# Fitting an antibody to methionine–tRNA ligase

A lone tryptophan marked our site on methionine–tRNA ligase, amid strands and loops rich in lysine, arginine and glutamate. Everything said here about binding comes from computed structures, with nothing measured.

The target: MNNLQKNLTVSDFFKANINCGTIKKIEDFPEARNPSYKIWVDFGKELGIKQTAAQLTRVYSKNDLLGKQILAVTNFSSKRIAGFKSEFLTLGLDSDEGVVILQPERKVENGTRVY

The starting antibody Fv: VH: EVKLHQSGAELVNPGASVKISCKAPGYDLSFEEIEWVKQRPGHGLEWIGEIFAGSGTTNYNEKFKDKATFTADTSSNTAYMQLSSLTSDDSAVYYCAKELFRYWGQGTTVTVSS VL: DIELTQSPSSMYASLGERVTITCKASQDIDKALNWFQQKPGKSPKTLIYHASKLNDGVPSRFSGSGSGQDYSLIISSLEFEDMGIYYCLQNYDDSPTFGGGTKLELK

Predicted complex (target, then binder):
């Protein structure tokens, strides 16, 4: 129950790998049931370039997103949807205009882990 | 026209290993997923597995997890499949494919003697 | 694994004839289905992807339709070079599977 999950441990938090990466490639994804982009994100040397579908079409054009840093959960089990495999979960916030991404306040090295 | 170029035919002894290469000239392998497929008469087409070359992530068909190993070298823009402990059942044509099976390599025939 | 059942397994057709080949999935695959042709001694050539989208360089006489579990490949007017084996393939989940094939021969 959500109300009973109030005392998160530091150990629990670090079960999620949350990393910064830079969007290197982005494509339309008309096959997706929900409006989405295909994105490829560089998470640095160790994690490499990973791909995902992300529901970012309401707030952002492709040119808006290309080259931006994002924050993502990189250790979720991946799943293939409409033939396209999602290797990470993009962190975002709901807004009246649609989903808004999370970014580092200043540029950081790709792969930097959130703590 | 998209072209995937695979390494040439192999004639090998039982128990040996073979390594098949797959190149996609004009494409940056770092953004590619590469699929591997086996074809034999009487067995149709079988998916062996895939590699996401940019991350090194691999997924194997359970039937082939102890037979096939995928690697990728993004600096040489080449994906590889190694087949180990070869038996006559491994004699087949092997294909690589990209972009969710939209484009296929020319195939590599592996013949395991005896 | 998602099973794909193709029908017919083989057929004869005349030049200019309309040909329909079907593929039935054991579950809803949400149009995650490709059709490809293979001629003897040749590599596969994908004709249709995502159930109905024509792949690059494929003649417009080829088309695909369907949704859910039921899919069709249509050749509007059969030509000599259309001989070969036609396969369906699903890429809906993490374990792609192939249909058994349909051998198409000219009368």
């Amino acid at each position: 129950m959500n109300n009973l999950q109030k005392n998160l441990t530091v150990s629990d938090f670090f079960k999620a790998n949350i990393n910064c990466g830079t969007i290197k490639k982005i494509e339309d994804f008309p096959e997706a049931r929900n409006p989405s982009y295909k994105i490829w994100v560089d998470f640095g040397k160790e994690l490499g370039i990973k791909q995902t579908a992300a529901q970012l079409t309401r707030v952002y054009s492709k040119n808006d997103l290309l080259g931006k840093q994002i924050l993502a959960v990189t250790n979720f089990s991946s799943k293939r949807i409409a033939g396209f495999k999602s290797e990470f979960l993009t962190l975002g916030l709901d807004s009246d205009e649609g989903v808004v991404i999370l970014q580092p306040e200043r540029k950081v090295e790709n792969g930097t882990r959130v703590y | 026209e998209v072209k995937l170029h695979q390494s040439g035919a192999e004639l090998v002894n039982p128990g040996a290993s073979v390594k098949i290469s797959c190149k996609a000239p004009g494409y940056d392998l770092s953004f590619e997923e590469i699929e591997w497929v086996k074809q034999r008469p009487g067995h149709g087409l079988e998916w062996i597995g895939e590699i996401f070359a940019g991350s090194g992530t691999t997924n194997y068909n359970e039937k082939f997890k102890d037979k096939a190993t995928f690697t990728a070298d993004t600096s040489s823009n080449t994906a590889y499949m190694q087949l180990s402990s070869l038996t006559s059942d491994d004699s087949a044509v092997y294909y690589c494919a990209k972009e969710l099976f939209r484009y296929w390599g020319q195939g590599t025939t592996v013949t395991v003697s005896s | 694994d998602i099973e794909l059942t193709q029908s017919p397994s083989s057929m004869y057709a005349s030049l200019g004839e309309r040909v329909t080949i079907t593929c039935k999935a054991s579950q809803d695959i949400d149009k995650a289905l490709n059709w490809f042709q293979q001629k003897p001694g040749k590599s596969p050539k994908t004709l249709i992807y995502h159930a109905s989208k024509l792949n690059d360089g494929v003649p417009s006489r080829f088309s695909g339709s369907g949704s859910g579990q039921d899919y069709s490949l249509i050749i509007s007017s059969l030509e000599f070079e259309d001989m070969g084996i036609y396969y369906c393939l699903q890429n809906y989940d993490d374990s792609p599977t192939f249909g058994g094939g349909t051998k198409l021969e000219l009368k």

Numbering runs sequentially along each chain. Antibody residues are labelled VH or VL, and unlabelled residues are the target's.

That tryptophan was Trp40, and VH Phe31 lay against it. Nearby, CDR-H2 hydrogen-bonded to Ile49 and Glu87, while VH Glu33 and VH Glu50 paired with Arg80. Each variant was built on, and compared with, the best design so far, our parent sequence.

## Tryptophan in place of VH Phe52, tyrosine in place of VH Gly54

We began in CDR-H2, where the phenylalanine rested on Gln51, Lys85 and Glu87, and the glycine made a backbone-to-backbone hydrogen bond with Ile49. The predicted verdict was strongly detrimental. No reliable binding position emerged. Added bulk may have crowded the loop, though either edit could have been responsible.

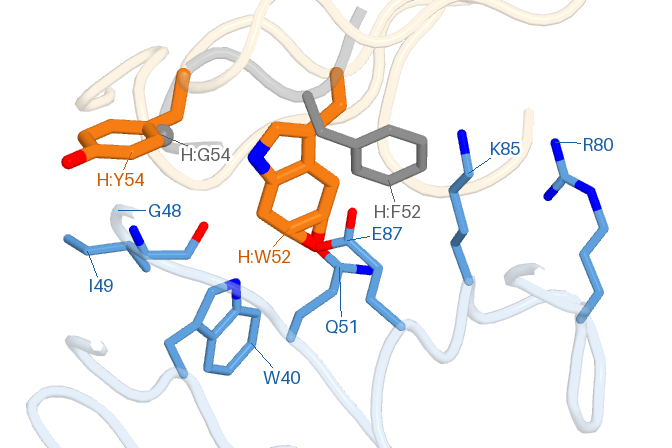
VH Trp52 and VH Tyr54 near Ile49, Gln51 and Glu87, with old side chains gray, new ones orange and target residues blue. Dashes in these pictures mark polar contacts in a single prediction; the discussion ignores those that don't recur across predictions.

## Leucine in place of VH Phe52

Next, the ring touching Gln51, Lys85 and Glu87 was replaced alone. With leucine there, the modelled complex became more stable. Leucine kept all three partners, while VH Glu33 gained contact with Gln51 and a hydrogen bond to the Lys85 backbone. The smaller side chain probably let its neighbour settle closer. This became the parent sequence.

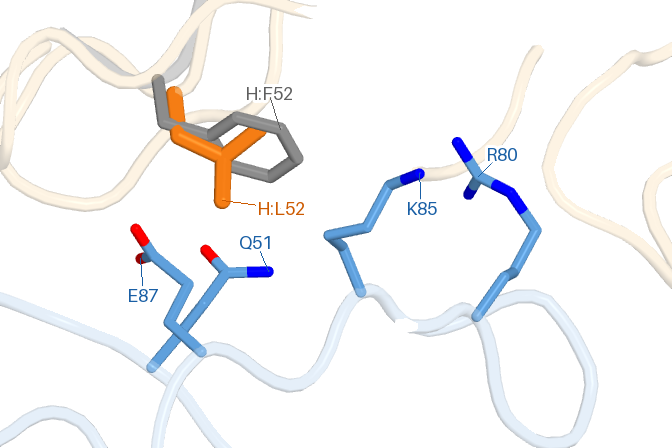
Leucine in place of VH Phe52, with Gln51, Lys85 and Glu87.

## Leucine in place of VH Gly54

This glycine held Ile49 through backbone alone. Predicted binding for the leucine variant was far weaker than the parent's. The model found no convincing placement. Glycine fits tight spaces and adopts backbone angles that other residues resist, and either property might have mattered.

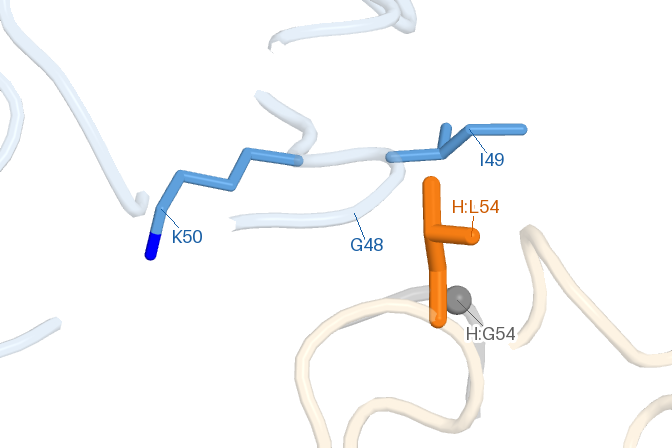
VH Leu54, overlaid on the parent's pose, beside Gly48, Ile49 and Lys50.

## Threonine in place of VL Asp93

In CDR-L3, this aspartate's backbone hydrogen-bonded to Arg80. The edit was computed to be inconsequential. Threonine made the same bond, suggesting that the side chain mattered little. The parent stayed.

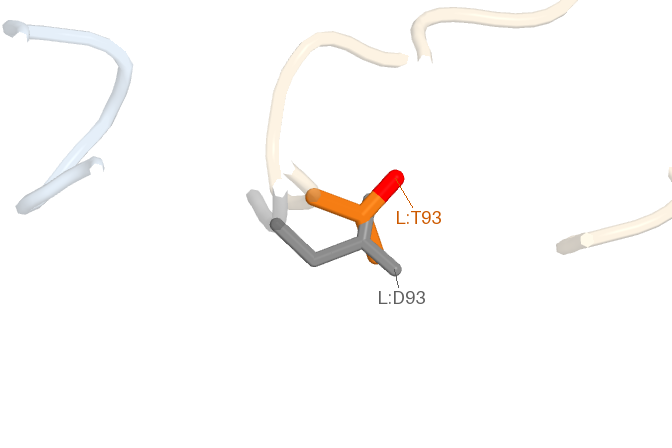
Threonine in place of VL Asp93, with no target residue near enough to draw.

## Valine in place of VL Ala32, isoleucine in place of VL Pro96

Neither residue, in CDR-L1 and CDR-L3 respectively, touched the target consistently. Given both edits, the complex was predicted to be more stable. Valine reached Ala82, and isoleucine grazed Arg80. That arginine gained a salt bridge to VL Asp94, while losing one to VH Glu33 and hydrogen bonds to VL Asp93 and VL Asp94. Larger hydrophobic side chains plausibly filled spare space, though their shares were inseparable. Both were carried forward.

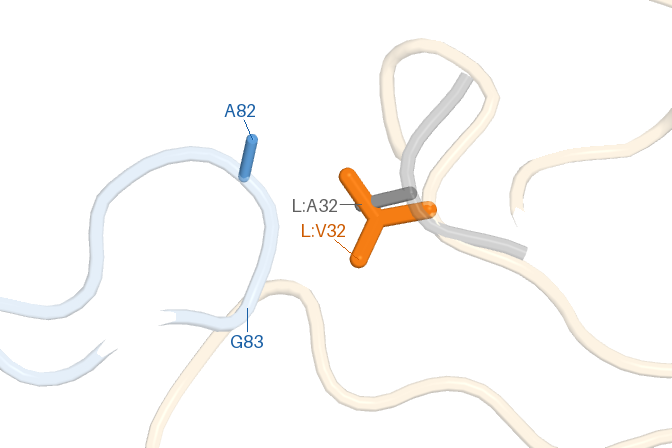
Valine in place of VL Ala32, beside Ala82 and Gly83.

## Tryptophan in place of both VH Phe31 and VL Asp94

The CDR-H1 phenylalanine lay against Lys24, Lys25, Trp40 and Ile49, its backbone bonded to Trp40. The aspartate bridged Arg80 and Lys85. This variant's computed binding was weaker than the parent's. VH Trp31 preserved its predecessor's contacts, but VL Trp94 offered only a backbone bond to Arg80. Lost charge pairing seemed the likelier cause.

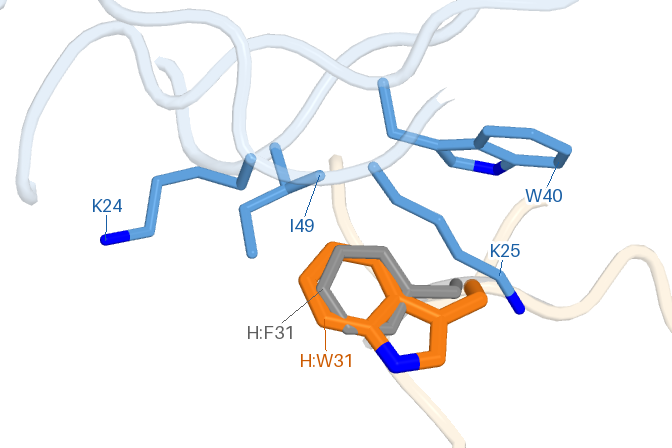
Tryptophan in place of VH Phe31, among Lys24, Lys25, Trp40 and Ile49.

## Valine in place of VH Glu33, glutamate in place of VH Leu100

The CDR-H1 glutamate touched and hydrogen-bonded to Gln51 and Lys85, while the CDR-H3 leucine rested on Gly83 and Phe84. The prediction called this pair beneficial. Valine only brushed Gln51, but VH Glu100 retained leucine's contacts and added a salt bridge to Lys38. VL Ile96 also settled against Arg80. The new charge pair may have helped, as might removing an acid from a confined spot. Both edits entered the parent sequence.

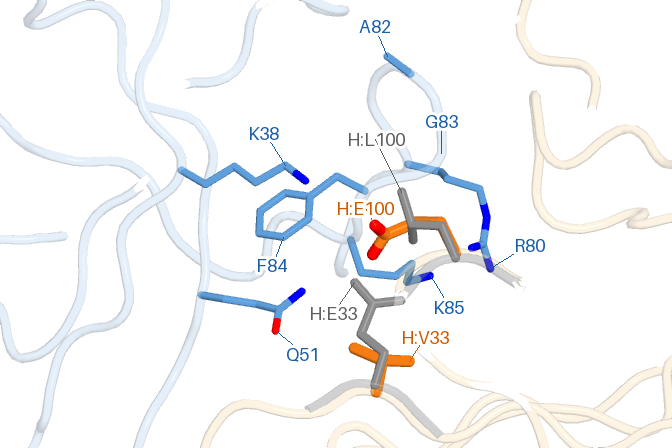
VH Val33 and VH Glu100, with Lys38, Gln51, Gly83 and Phe84.

## Phenylalanine in place of VH Ser55, serine in place of VL Asp94

The CDR-H2 serine bonded to Ile49 through its backbone and also to Glu87, and the aspartate paired with Arg80 and Lys85. With these edits, the modelled complex was much less stable. It had no dependable arrangement to inspect. Two polar anchors had changed together, so neither could be singled out.

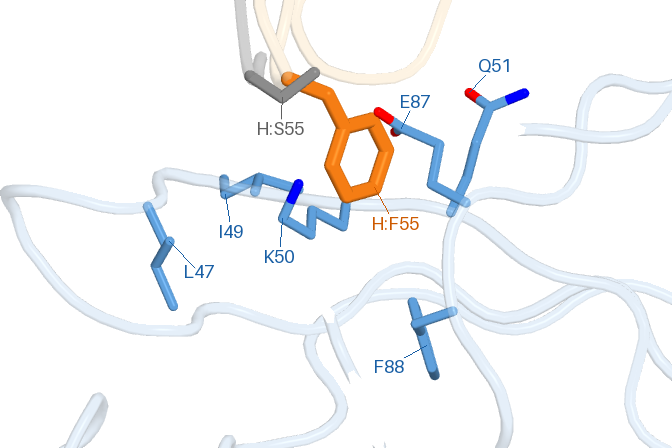
VH Phe55, overlaid on the parent's pose, near Leu47, Ile49 and Glu87.

## Tyrosine in place of VH Ser55, glutamate in place of VL Asp30

Here the serine holding Ile49 and Glu87 changed alongside a CDR-L1 aspartate paired with Arg33. Binding was predicted to fall below the parent's. Tyrosine leaned on Leu47 and Lys50 without serine's hydrogen bonds, and VH Thr57 lost Glu87. The longer glutamate scarcely reached Arg33. New packing apparently could not repay the lost polar contacts.

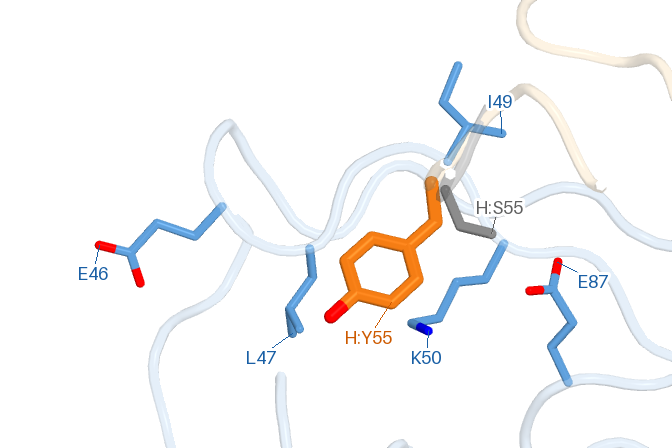
Tyrosine in place of VH Ser55, near Leu47, Lys50 and Glu87.

## Valine in place of VH Phe31, aspartate in place of VH Glu50

The phenylalanine covered the Trp40 patch, and the CDR-H2 glutamate bridged Arg80 and Lys85. The computed effect was negligible. Valine let go of Lys24 and Ile49 but kept Lys25 and Trp40, and aspartate preserved both salt bridges. VH Asn59 gained a hydrogen bond to Ser78. The ring seemed dispensable, unless other changes compensated. The parent remained.

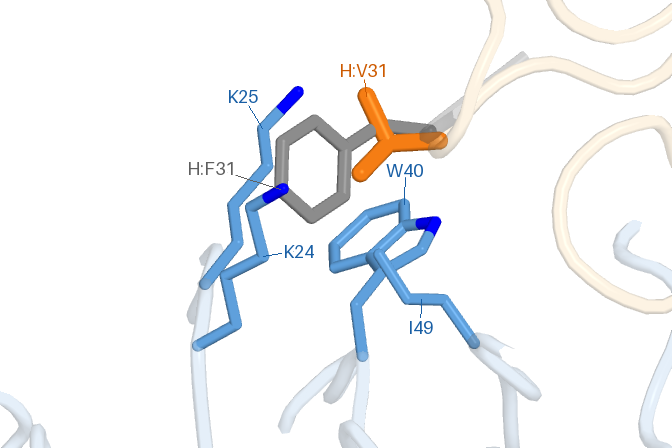
Valine in place of VH Phe31, facing Lys24, Lys25, Trp40 and Ile49.

## Tryptophan in place of VH Gly54

We returned to the glycine bonded to Ile49. Carrying tryptophan, the antibody formed a far less stable complex in the prediction. No trustworthy placement was found. As with leucine, the loop seemed unable to accommodate the side chain.

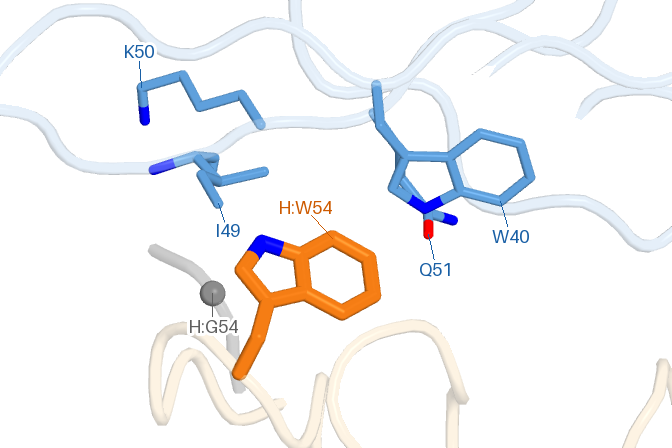
Tryptophan in place of VH Gly54, near Trp40, Ile49 and Gln51.

## Arginine in place of VH Ser55, leucine in place of VL Asn91

The serine linked Ile49 and Glu87, while the CDR-L3 asparagine only skimmed Arg80 and Gly83. Modelled binding was much weaker than the parent's. Leucine settled on Gly83. Arginine touched Leu47 without pairing with Glu87, and both serine bonds vanished, as did the VH Thr57 bond to Glu87 and VL Lys53's salt bridge to Glu31. Bulk at VH position 55 was again a suspect, though never tested alone.

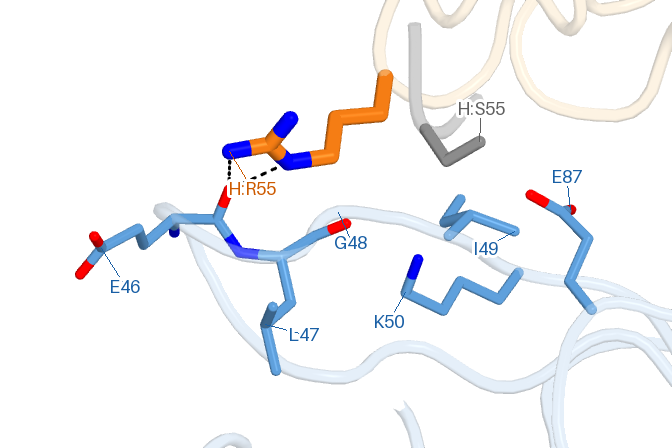
Arginine in place of VH Ser55, near Leu47, Ile49 and Glu87.

## Asparagine in place of VH Gly54

Asparagine, which often substitutes for glycine in turns, took over the position bonded to Ile49. The predicted verdict was severely detrimental. It touched Ile49, but VH positions 54 and 55 both lost their backbone bonds there, and VH Thr57 released Glu87. Even a modest side chain evidently disturbed the whole loop's fit.

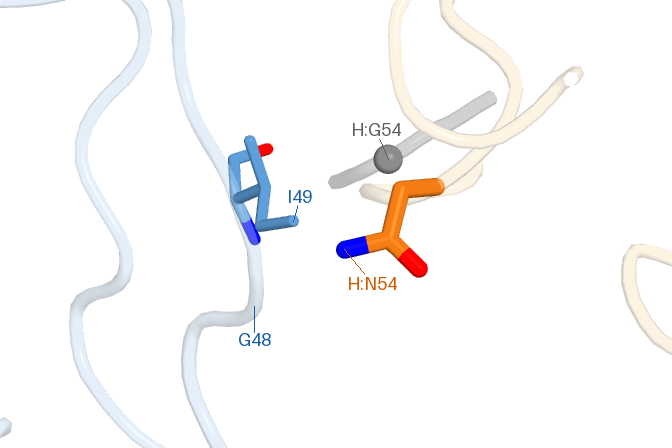
Asparagine in place of VH Gly54, beside Gly48 and Ile49.

## Isoleucine in place of VH Phe31, tryptophan in place of VL Asp94

These edits replaced the ring against Trp40 and the acid bridging Arg80 and Lys85. Together they left the computed complex less stable. Isoleucine kept Lys25 and Trp40, much as valine had, while tryptophan again forfeited both salt bridges. Because valine had been tolerated, suspicion fell mainly on the VL edit.

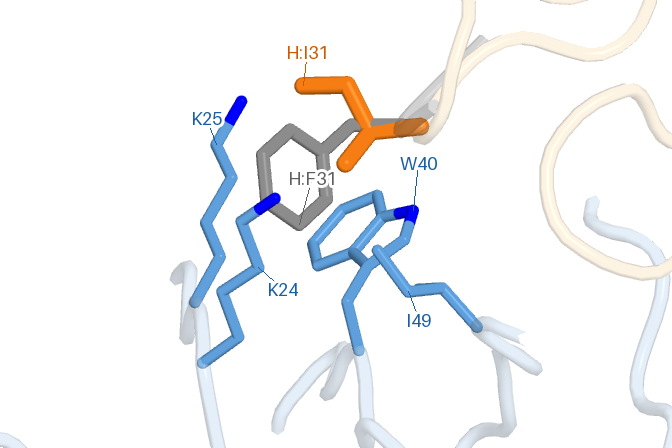
Isoleucine in place of VH Phe31, with Lys24, Lys25, Trp40 and Ile49.

## Arginine in place of VH Leu52, isoleucine in place of VH Gly54

The leucine lay on Gln51 and Glu87, and the glycine bonded to Ile49. Predicted binding dropped far below the parent's. Arginine bonded to Gln51 and paired with Glu87, and isoleucine touched Gly48 and Ile49. Yet VH positions 54, 55 and 57 lost all their hydrogen bonds to the target. Given the earlier variants, replacing glycine could have sufficed.

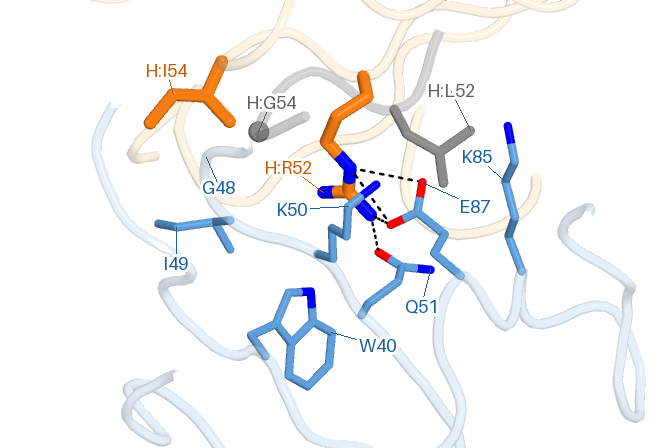
VH Arg52 and VH Ile54, with Gly48, Ile49, Gln51 and Glu87.

## Arginine in place of VH Gly54, phenylalanine in place of VL Asp30

The glycine gripped Ile49's backbone, and the aspartate paired with Arg33. The model judged this combination highly detrimental. Arginine lay against Gly48 and Ile49, but both backbone bonds to Ile49 disappeared. Phenylalanine touched Arg33 without a salt bridge. Losing glycine probably dominated, leaving the VL edit's effect unknown.

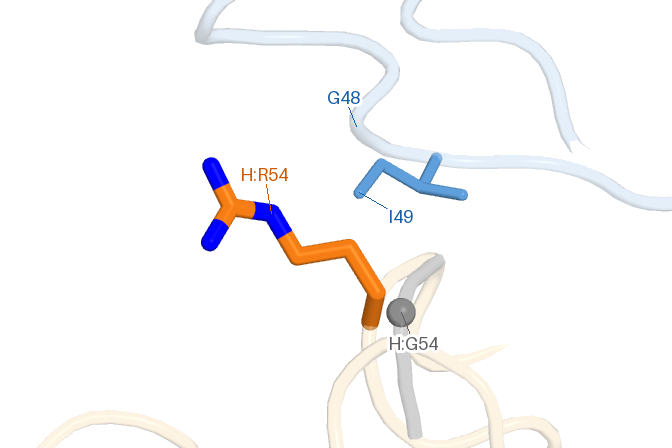
Arginine in place of VH Gly54, beside Gly48 and Ile49.

## Serine in place of VH Asn59, threonine in place of VL Tyr49

The CDR-H2 asparagine brushed Ser78 and Lys85, and the framework tyrosine grazed Glu31. With both replaced, the complex was expected to be about as stable as before. Serine bonded to Lys85 and VL His50 to Ala82's backbone, while packing around Glu31 and Lys85 thinned. These small changes perhaps cancelled out, and the parent stayed.

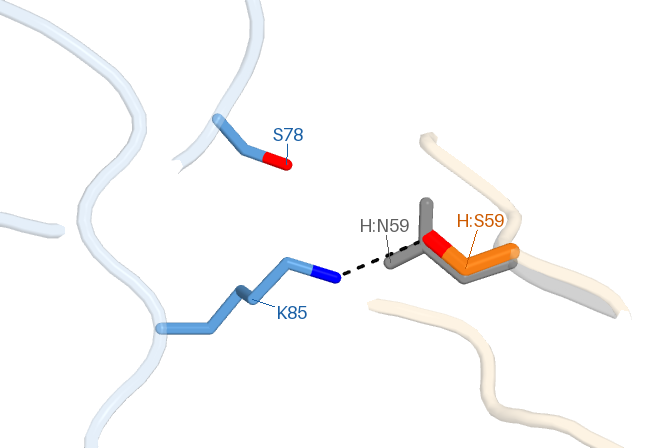
Serine in place of VH Asn59, near Ser78 and Lys85.

## Glutamate in place of VL Asp94

This edit lengthened the acid bridging Arg80 and Lys85. Predicted binding was on par with the parent's. Glutamate kept the Lys85 salt bridge, exchanged the Arg80 bridge for hydrogen bonds involving backbone, and touched Lys79. Retaining negative charge apparently mattered more than the exact pairing. The edit was not kept.

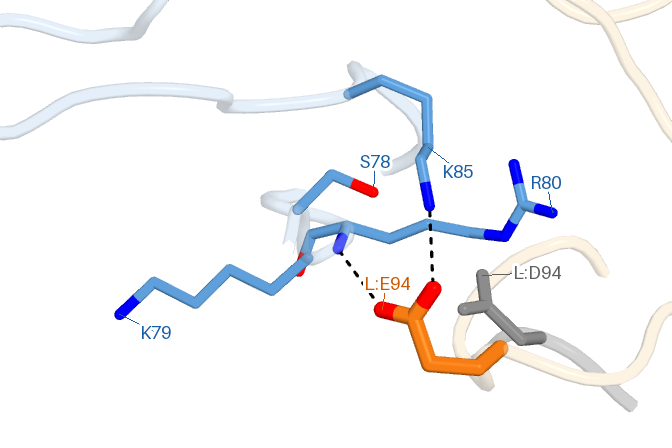
Glutamate in place of VL Asp94, with Lys79, Arg80 and Lys85.

## What this target wants

The best design carried VH Val33, VH Leu52, VH Glu100, VL Val32 and VL Ile96. It was predicted to bind far better than the start, with a confidently modelled interface.

Its sequence: VH: EVKLHQSGAELVNPGASVKISCKAPGYDLSFEVIEWVKQRPGHGLEWIGEILAGSGTTNYNEKFKDKATFTADTSSNTAYMQLSSLTSDDSAVYYCAKEEFRYWGQGTTVTVSS VL: DIELTQSPSSMYASLGERVTITCKASQDIDKVLNWFQQKPGKSPKTLIYHASKLNDGVPSRFSGSGSGQDYSLIISSLEFEDMGIYYCLQNYDDSITFGGGTKLELK

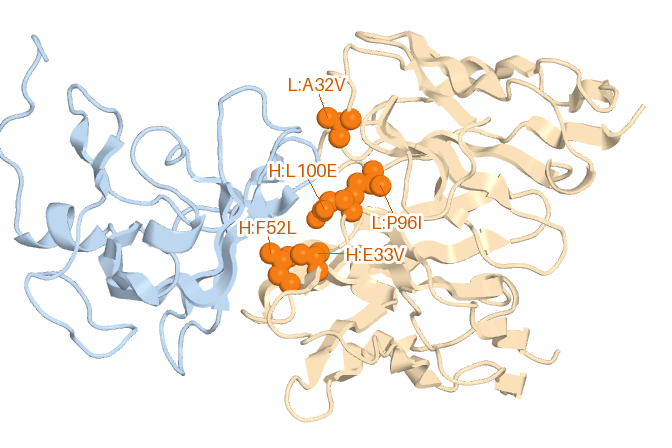
The final complex, target pale blue and antibody pale orange, with changed side chains as orange spheres.

Above all, the predictions favored an intact CDR-H2: VH Gly54 and VH Ser55 pairing backbones with Ile49, and the small hydroxyl residues VH Ser55 and VH Thr57 holding Glu87. Beside them, leucine suited VH position 52 better than phenylalanine.

They also favored acids facing the target's basic residues: VH Glu50 and VL Asp94 at Arg80 and Lys85, VH Glu100 at Lys38, and VL Asp30 at Arg33. Either acid appeared to serve at VH position 50 or VL position 94. VL Lys53 supplied the opposite charge for Glu31, with VL His50 alongside.

Hydrophobic side chains completed the fit, with VH Phe31 on Trp40, VL Val32 on Ala82 and VL Ile96 against Arg80, although the last two were only tested together.

The clearest thing to avoid was replacing VH Gly54. Bulk at VH position 55 and loss of the acid at VL position 94 also looked unfavorable, on evidence from paired edits. In these models, new side-chain contacts never made up for breaking the backbone bonds to Ile49.